Engineer: The target is a rhodanese domain-containing protein from Clostridium. Its site is a largely helical surface, with a hydrophobic patch bordered by charged residues and loops.

Target sequence: MKEITTLKLKKIIETNPNTYIIDVRDKIHYDAGHIKNSINVPLYELEDFSTELPRDKDIYVICKVGNKSSNAVLMLNELGFENCINVRGGMLSYDGITEKTVR

Starting minibinder, 67 residues: DPDAGLSNNEKTARMFERIKARRIAAGRADPEFMRFLDRMIFVYIYEAKNGDDPDEVEAALAEALAQ

In silico complex, binder last:
Amino acid sequence: MKEITTLKLKKIIETNPNTYIIDVRDKIHYDAGHIKNSINVPLYELEDFSTELPRDKDIYVICKVGNKSSNAVLMLNELGFENCINVRGGMLSYDGITEKTVR
Amino acid sequence: DPDAGLSNNEKTARMFERIKARRIAAGRADPEFMRFLDRMIFVYIYEAKNGDDPDEVEAALAEALAQ
Repeated sequence: MKEITTLKLKKIIETNPNTYIIDVRDKIHYDAGHIKNSINVPLYELEDFSTELPRDKDIYVICKVGNKSSNAVLMLNELGFENCINVRGGMLSYDGITEKTVR
Repeated sequence: DPDAGLSNNEKTARMFERIKARRIAAGRADPEFMRFLDRMIFVYIYEAKNGDDPDEVEAALAEALAQ
């Protein structure tokens, strides 16, 4: 399983603001604070959402601590995605720019 | 929506159950992936019944086993 640290993800985002990130936490946690431009895909929606995932770029998968997202990556690998990367440490470790969902 | 009224943990378990059923029906029931799916279904059903966060339960188990 491919993994990176939150520090490395932060540097990747700084270099490329269009970095593709999915946040598999529940909506209430995502709305309260998430990486700027990340897409909320709660784990129970992930299989259905997978048809929207890009095949030609890396997909960074994040949750609270890195465990739910590692299981998400394992599932996506078995669904045929070879470009998924788990973010170790999750949102608890991420110290880059975040935002809250607004109405 | 067949999942209407379910908690998020129940919806997650239902998703893994559907994946498992489709793999069996297609003759693609790889044992390692079936064990992963069974573990996920168990974890999310158990947490739905007990109200625990699966990530927190796994972290607590890891901490307890390290002692």

How do they meet?

Analyst: The structures are modeled, and every statement about binding is a prediction drawn from them, not a measurement. The binder's first two helices cover target Leu43, Tyr44, Leu74 and Met75. Around them, binder Arg22, Arg23 and Glu56 form salt bridges with target Glu47, Glu78 and Lys64, respectively. Each trial edits the best binder so far, called the template.

Engineer: The first trial is Met15Val+Glu56Gln. Met15, in helix 1, lies against target Leu43, Tyr44, Glu47 and Met75, while Glu56, in helix 3, pairs with target Lys64.

Analyst: Predicted affinity decreases. Neither new residue keeps a steady contact, and the binder sits differently. Valine probably lacks methionine's reach, and glutamine cannot form a salt bridge, but either could be responsible.

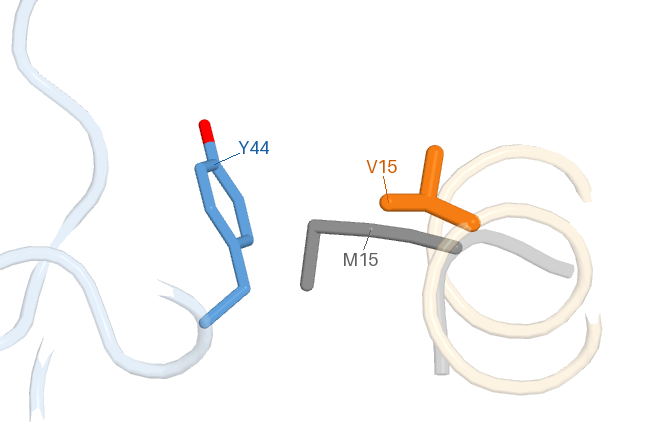
Met15Val near target Tyr44, with the old binder overlaid on the new pose, the old side chain gray, the new one orange and target residues blue. Throughout, dashed lines are the polar contacts of just the one model drawn; the description keeps to bonds found in a majority of the models.

Engineer: What about Arg23Leu+Phe36Tyr? Arg23, in helix 1, bonds to both the side chain and backbone of target Glu78. Phe36, in helix 2, rests on target Asn71, Leu74 and Met75.

Analyst: It scores far below the template, and the model cannot place the binder reliably. Losing arginine's polar bonds may matter, as may bringing a hydroxyl to a mostly hydrophobic surface.

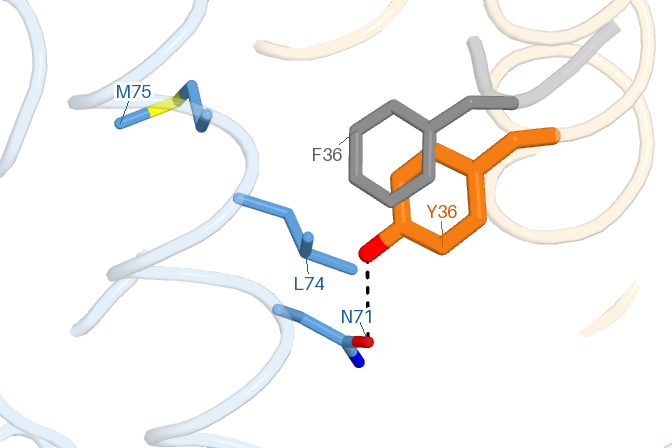
Phe36Tyr with target Asn71, Leu74 and Met75.

Engineer: Phe16Leu+Glu56Phe changes a helix 1 contact with target Met75 and the salt bridge to target Lys64. What happens?

Analyst: The pair is predicted to weaken binding greatly. No dependable pose emerges, so I can only infer a cost from the smaller side chain at 16, the lost charge at 56, or both.

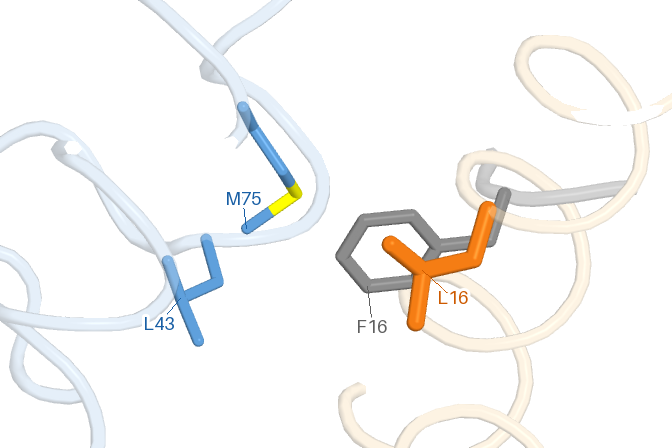
Phe16Leu with target Leu43 and Met75.

Engineer: And Asp55Trp alone? Asp55, in helix 3, just grazes target Lys68.

Analyst: Predicted affinity is about the same, so the template stays. Tryptophan finds no lasting partner, although binder Tyr44 gains contact with target Lys68. A large side chain seems to add little unless it has a surface to cover.

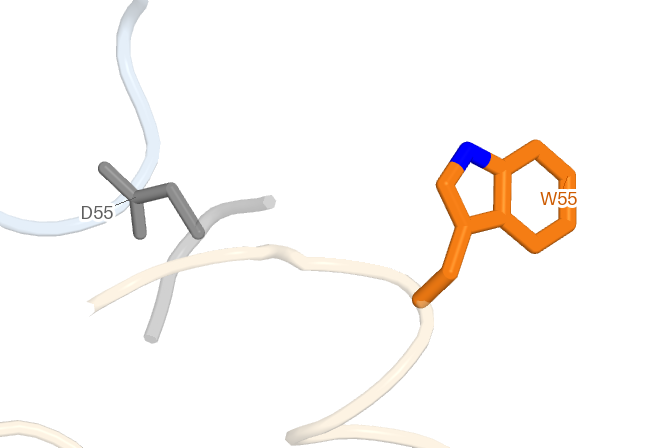
Asp55Trp, with the old binder overlaid on the new pose and no target residue near enough to draw.

Engineer: Next is Phe36Met+Asp55Leu, replacing the ring against target Asn71, Leu74 and Met75, and the aspartate near target Lys68.

Analyst: By the model, this is less likely to bind. Met36 holds only target Leu74, and Leu55 has no steady contact. The pose shifts: binder Arg28 gains a salt bridge to target Glu78, but binder Arg23 loses its backbone hydrogen bond there and binder Ile19 leaves target Glu47. The ring may help seat the binder, though its effect is not isolated.

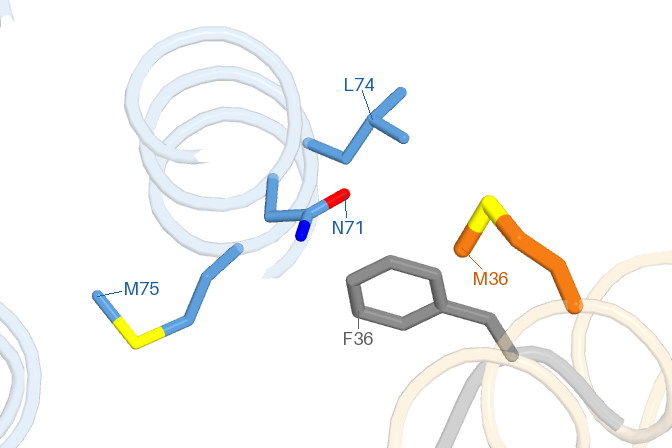
Phe36Met with target Asn71, Leu74 and Met75.

Engineer: Pro54Gln+Leu65Glu changes two helix 3 residues, neither in steady contact with the target. How does it fare?

Analyst: Predicted affinity increases, and both edits enter the template. Gln54 brushes target Asn67, while Glu65 has no regular partner. Binder Tyr44 gains target Lys68, but that also happens with Asp55Trp, without benefit. The contacts explain little; replacing proline might alter how helix 3 begins, or glutamate might suit an exposed position.

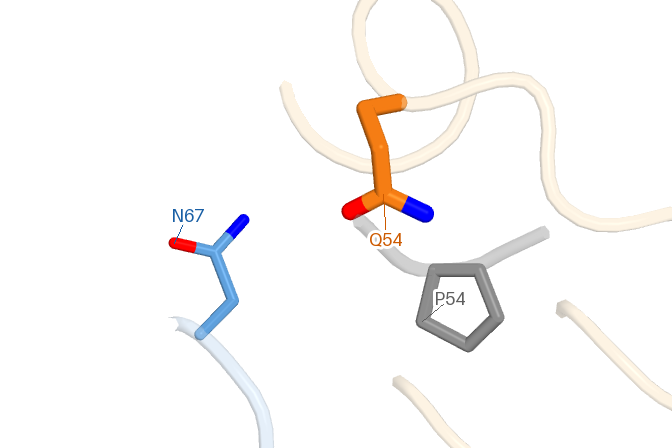
Pro54Gln near target Asn67, with the old binder overlaid on the new pose.

Engineer: In this template, Arg23 hydrogen-bonds to the backbone of target Glu78. What does Arg23Lys do?

Analyst: It scores level with the template and is not kept. Lysine only skims target Glu78, which suggests that the hydrogen bond is dispensable.

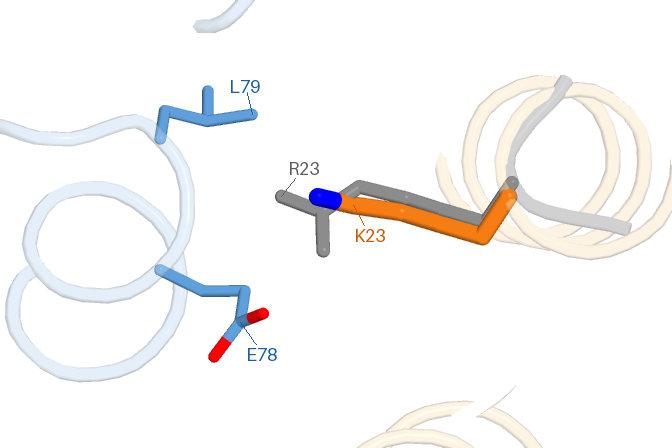
Arg23Lys with target Glu78 and Leu79.

Engineer: Then Ile19Asn+Glu47Asp. Ile19, in helix 1, sits against target Glu47 and Met75. The binder's own Glu47, in helix 2, lightly touches target Lys68.

Analyst: Predicted affinity decreases sharply, leaving no trustworthy pose. A polar asparagine may be poorly suited to the edge of the hydrophobic patch, though the shorter acid could contribute too.

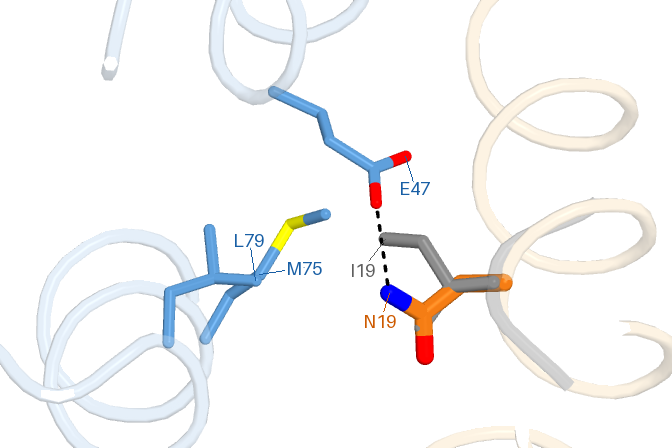
Ile19Asn with target Glu47, Met75 and Leu79.

Engineer: How about Arg23Ser+Phe33Trp? Both old residues meet target Glu78, Arg23 by its hydrogen bond and Phe33 by packing from helix 2.

Analyst: Predicted binding hardly changes, and the template stands. Ser23 has no stable contact, while Trp33 spans target Met75 and Glu78. Both edits may be neutral, or a gain may offset a loss.

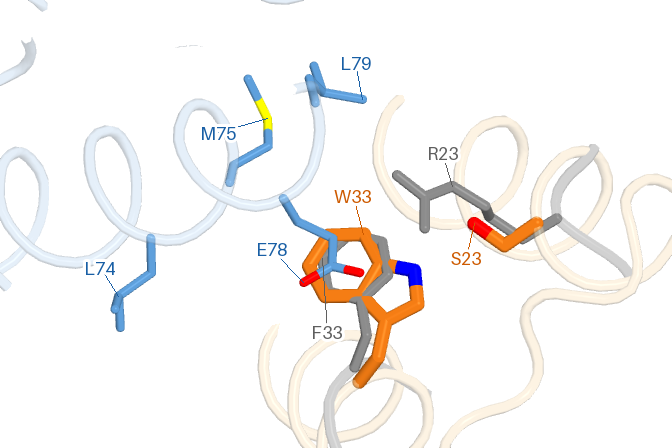
Arg23Ser+Phe33Trp with target Leu74, Met75, Glu78 and Leu79.

Engineer: Ile19Val+Arg23Gln alters the packing against target Glu47 and Met75, plus that same bond to target Glu78. What is the result?

Analyst: It scores above the template and replaces it. Val19 keeps only target Glu47, and Gln23 grazes target Leu79. Binder Arg22 now packs against target Glu47, and binder Phe33 reaches target Met75. Smaller side chains may let their neighbors settle closer, but neither edit can take the credit alone.

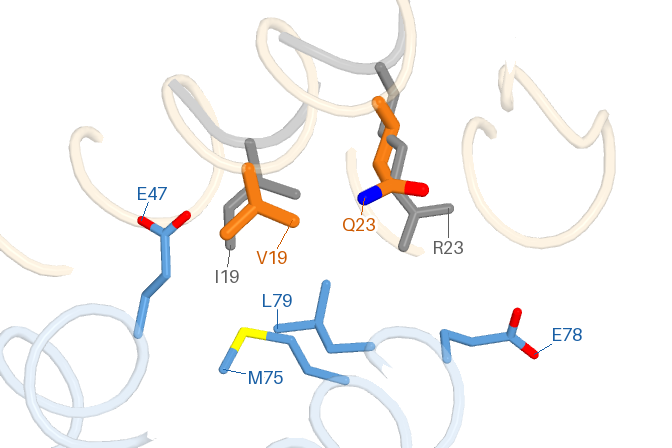
Ile19Val+Arg23Gln with target Glu47, Met75, Glu78 and Leu79.

Engineer: Now Met15Ile+Tyr44Arg. Met15 still touches target Leu43, Tyr44, Glu47 and Met75. The binder's Tyr44, in helix 2, lies on target Leu43 and Lys68.

Analyst: The model finds this far less likely to bind and gives no reliable placement. Both trials that put a branched residue at 15 fare worse, suggesting that flexible methionine fits best, but each includes another edit. Here, arginine might also be repelled by target Lys68.

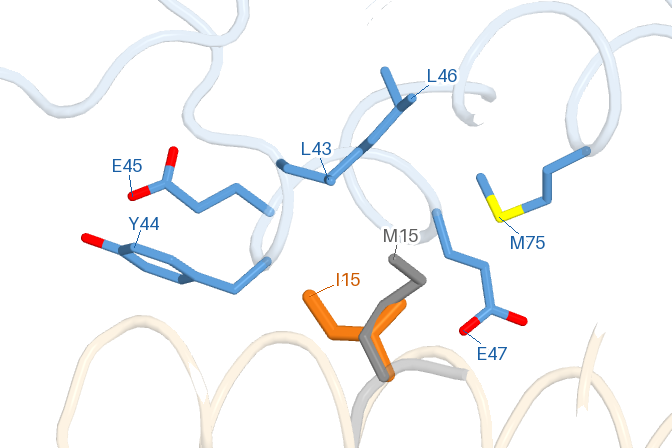
Met15Ile overlaid on the earlier design's pose, with target residues including Leu43, Tyr44, Glu47 and Met75.

Engineer: What about Glu47Met? At this stage, binder Glu47 has no steady target contact.

Analyst: It is predicted to strengthen binding and is carried forward. Met47 has no steady contact either. Elsewhere, binder Phe16 gains target Leu43, binder Phe33 gains target Leu74, and binder Asp53 hydrogen-bonds to target His29. Binder Phe36 and Tyr44 lose target Met75 and Lys68, respectively. The benefit appears indirect, perhaps through how the helices settle.

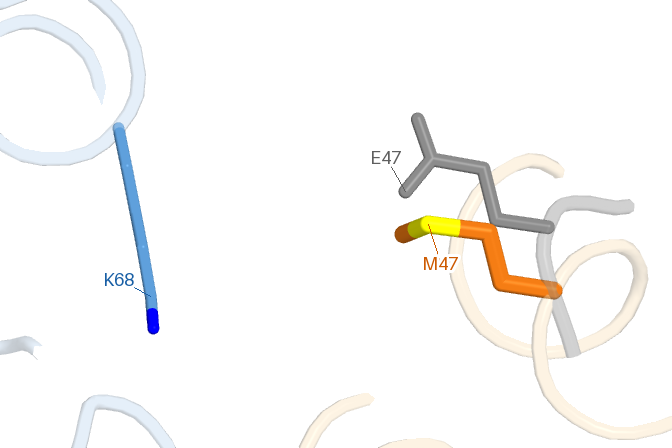
Glu47Met with target Lys68.

Engineer: Asp53Gln changes the loop residue that touches and hydrogen-bonds to target His29. How does it compare?

Analyst: It scores below the template. Gln53 makes no lasting contact. Binder Phe36 regains target Met75, but binder Gln54 loses target Asp26, and binder Asp55 loses target Arg25 and its bond to the backbone of target Asp26. The short, acidic aspartate likely anchors this whole stretch.

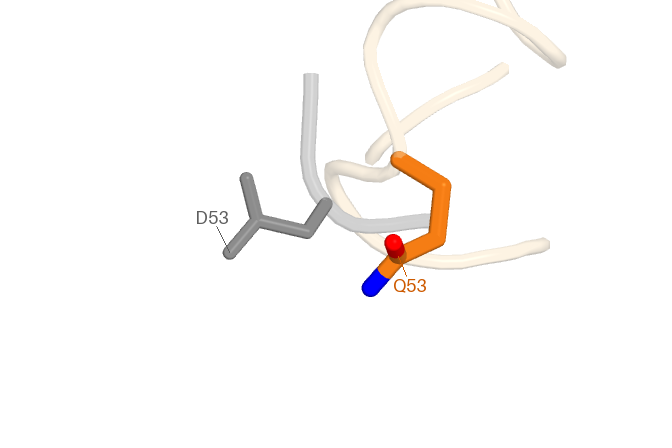
Asp53Gln, with the old binder overlaid on the new pose and no target residue near enough to draw.

Engineer: Next comes Arg22Tyr+Phe36Tyr. Arg22, in helix 1, packs and forms a salt bridge with target Glu47, and Phe36 meets target Asn71 and Leu74.

Analyst: There is a large decrease in predicted affinity. Tyr22 touches target Glu47 without the charge pairing. Tyr36 keeps target Leu74 and hydrogen-bonds to the backbone of target Asn71. Meanwhile, binder Phe33 loses target Leu74 and Met75, and binder Asp53 loses its bond to target His29. The new hydrogen bond apparently cannot repay those losses.

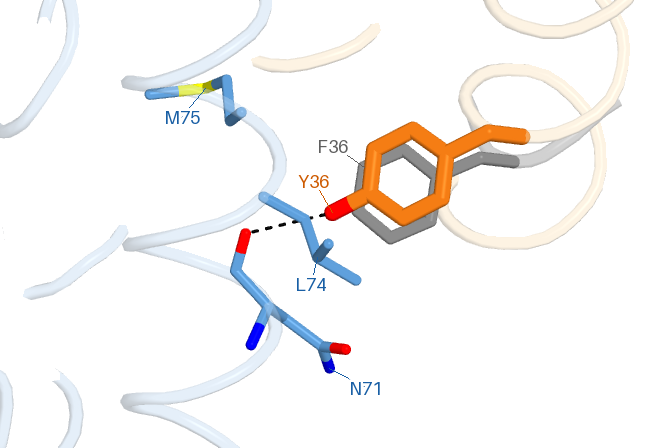
Phe36Tyr beside target Asn71, Leu74 and Met75.

Engineer: Val19Ile restores the starting residue where valine now touches target Glu47. What follows?

Analyst: Predicted affinity holds about steady, so valine stays. Ile19 adds target Met75, while binder Phe33 loses it and binder Arg22 loses its packing against target Glu47. This looks like an even trade, with either hydrophobic residue acceptable.

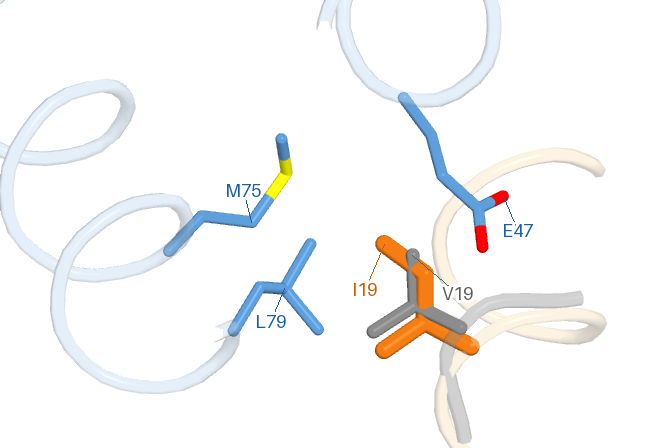
Val19Ile with target Glu47, Met75 and Leu79.

Engineer: And Gln54Leu? Gln54 now lies against target Asp26 and Lys68, hydrogen-bonding to the lysine.

Analyst: The edit is predicted to weaken binding. Leu54 has no steady partner, and binder Glu58 loses target Val65 and its bond to the backbone of target Asn67, although binder Phe36 regains target Met75. Leucine's side chain cannot hydrogen-bond, which probably loosens helix 3 from this polar surface.

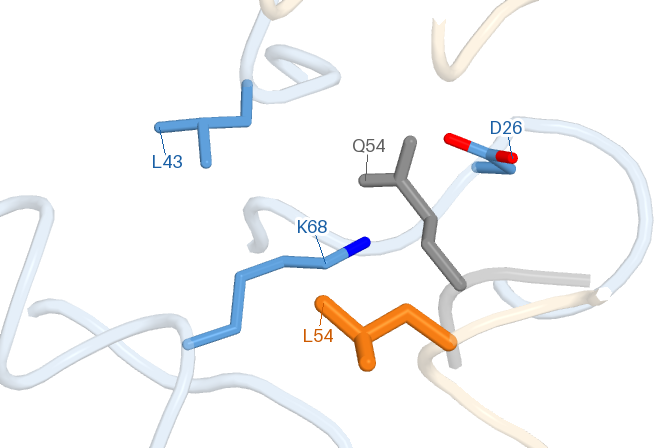
Gln54Leu with target Asp26, Leu43 and Lys68.

Engineer: Gln54Met puts an unbranched side chain in place of the same glutamine, beside target Asp26 and Lys68. How does that fare?

Analyst: It too scores below the template. Met54 finds no stable contact, binder Asp53 loses target His29, and binder Asp55 loses target Arg25, while binder Phe36 again picks up target Met75. Together with leucine, this suggests that glutamine's polar amide matters more than its length.

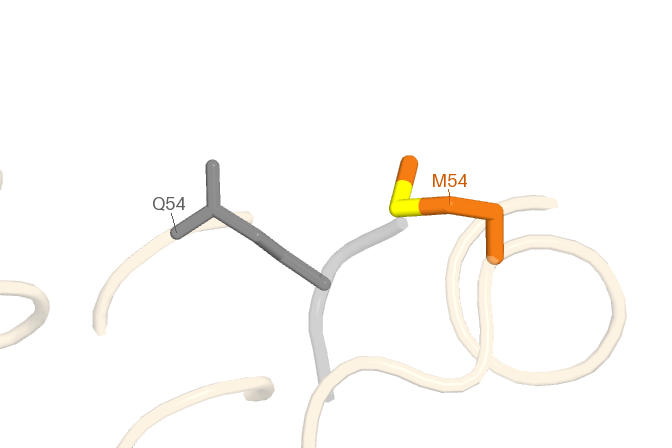
Gln54Met, with the old binder overlaid on the new pose and no target residue near enough to draw.

Engineer: Which design is best overall?

Analyst: The one carrying Ile19Val+Arg23Gln+Glu47Met+Pro54Gln+Leu65Glu. Its predicted affinity is far above that of the starting design, and its interface is modeled with confidence.

Final sequence: DPDAGLSNNEKTARMFERVKARQIAAGRADPEFMRFLDRMIFVYIYMAKNGDDQDEVEAALAEAEAQ

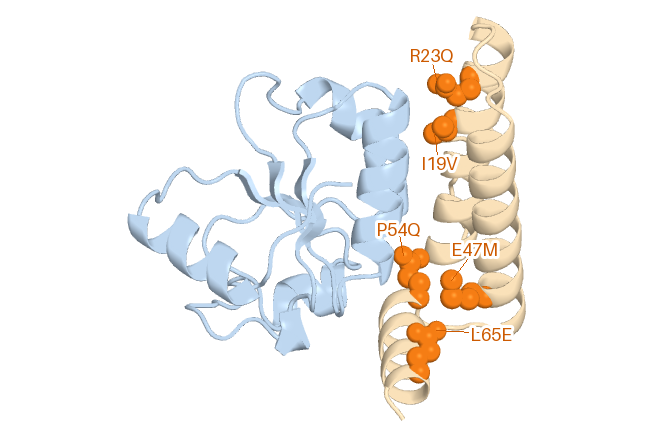
The whole final complex, with the target pale blue, the binder pale orange and side chains that differ from the start as orange spheres.

Engineer: So what does this target want from a binder?

Analyst: The predictions favor a hydrophobic center with polar edges. Binder Met15, Phe16, Phe33 and Phe36 supply a flexible chain and aromatic rings over target Leu43, Tyr44, Leu74 and Met75. Beside them, binder position 19 accepts valine or isoleucine, while position 23 need not be charged. Binder Asn8, Lys11, Thr12 and Met40 also make contact but are untested.

At the edges, the favored design pairs binder Arg22 with target Glu47 and binder Glu56 with target Lys64. Single edits support aspartate at binder 53 for target His29, glutamine at binder 54 for target Lys68, and methionine over glutamate at binder 47, despite its lack of steady contact.

The predictions argue against glutamine at binder 53 and hydrophobic replacements at 54. With less certainty, because those edits come in pairs, they also disfavor branched residues at binder 15, asparagine at 19, replacing binder Phe16, Phe36 or Tyr44, and giving up the salt bridges at 22 and 56.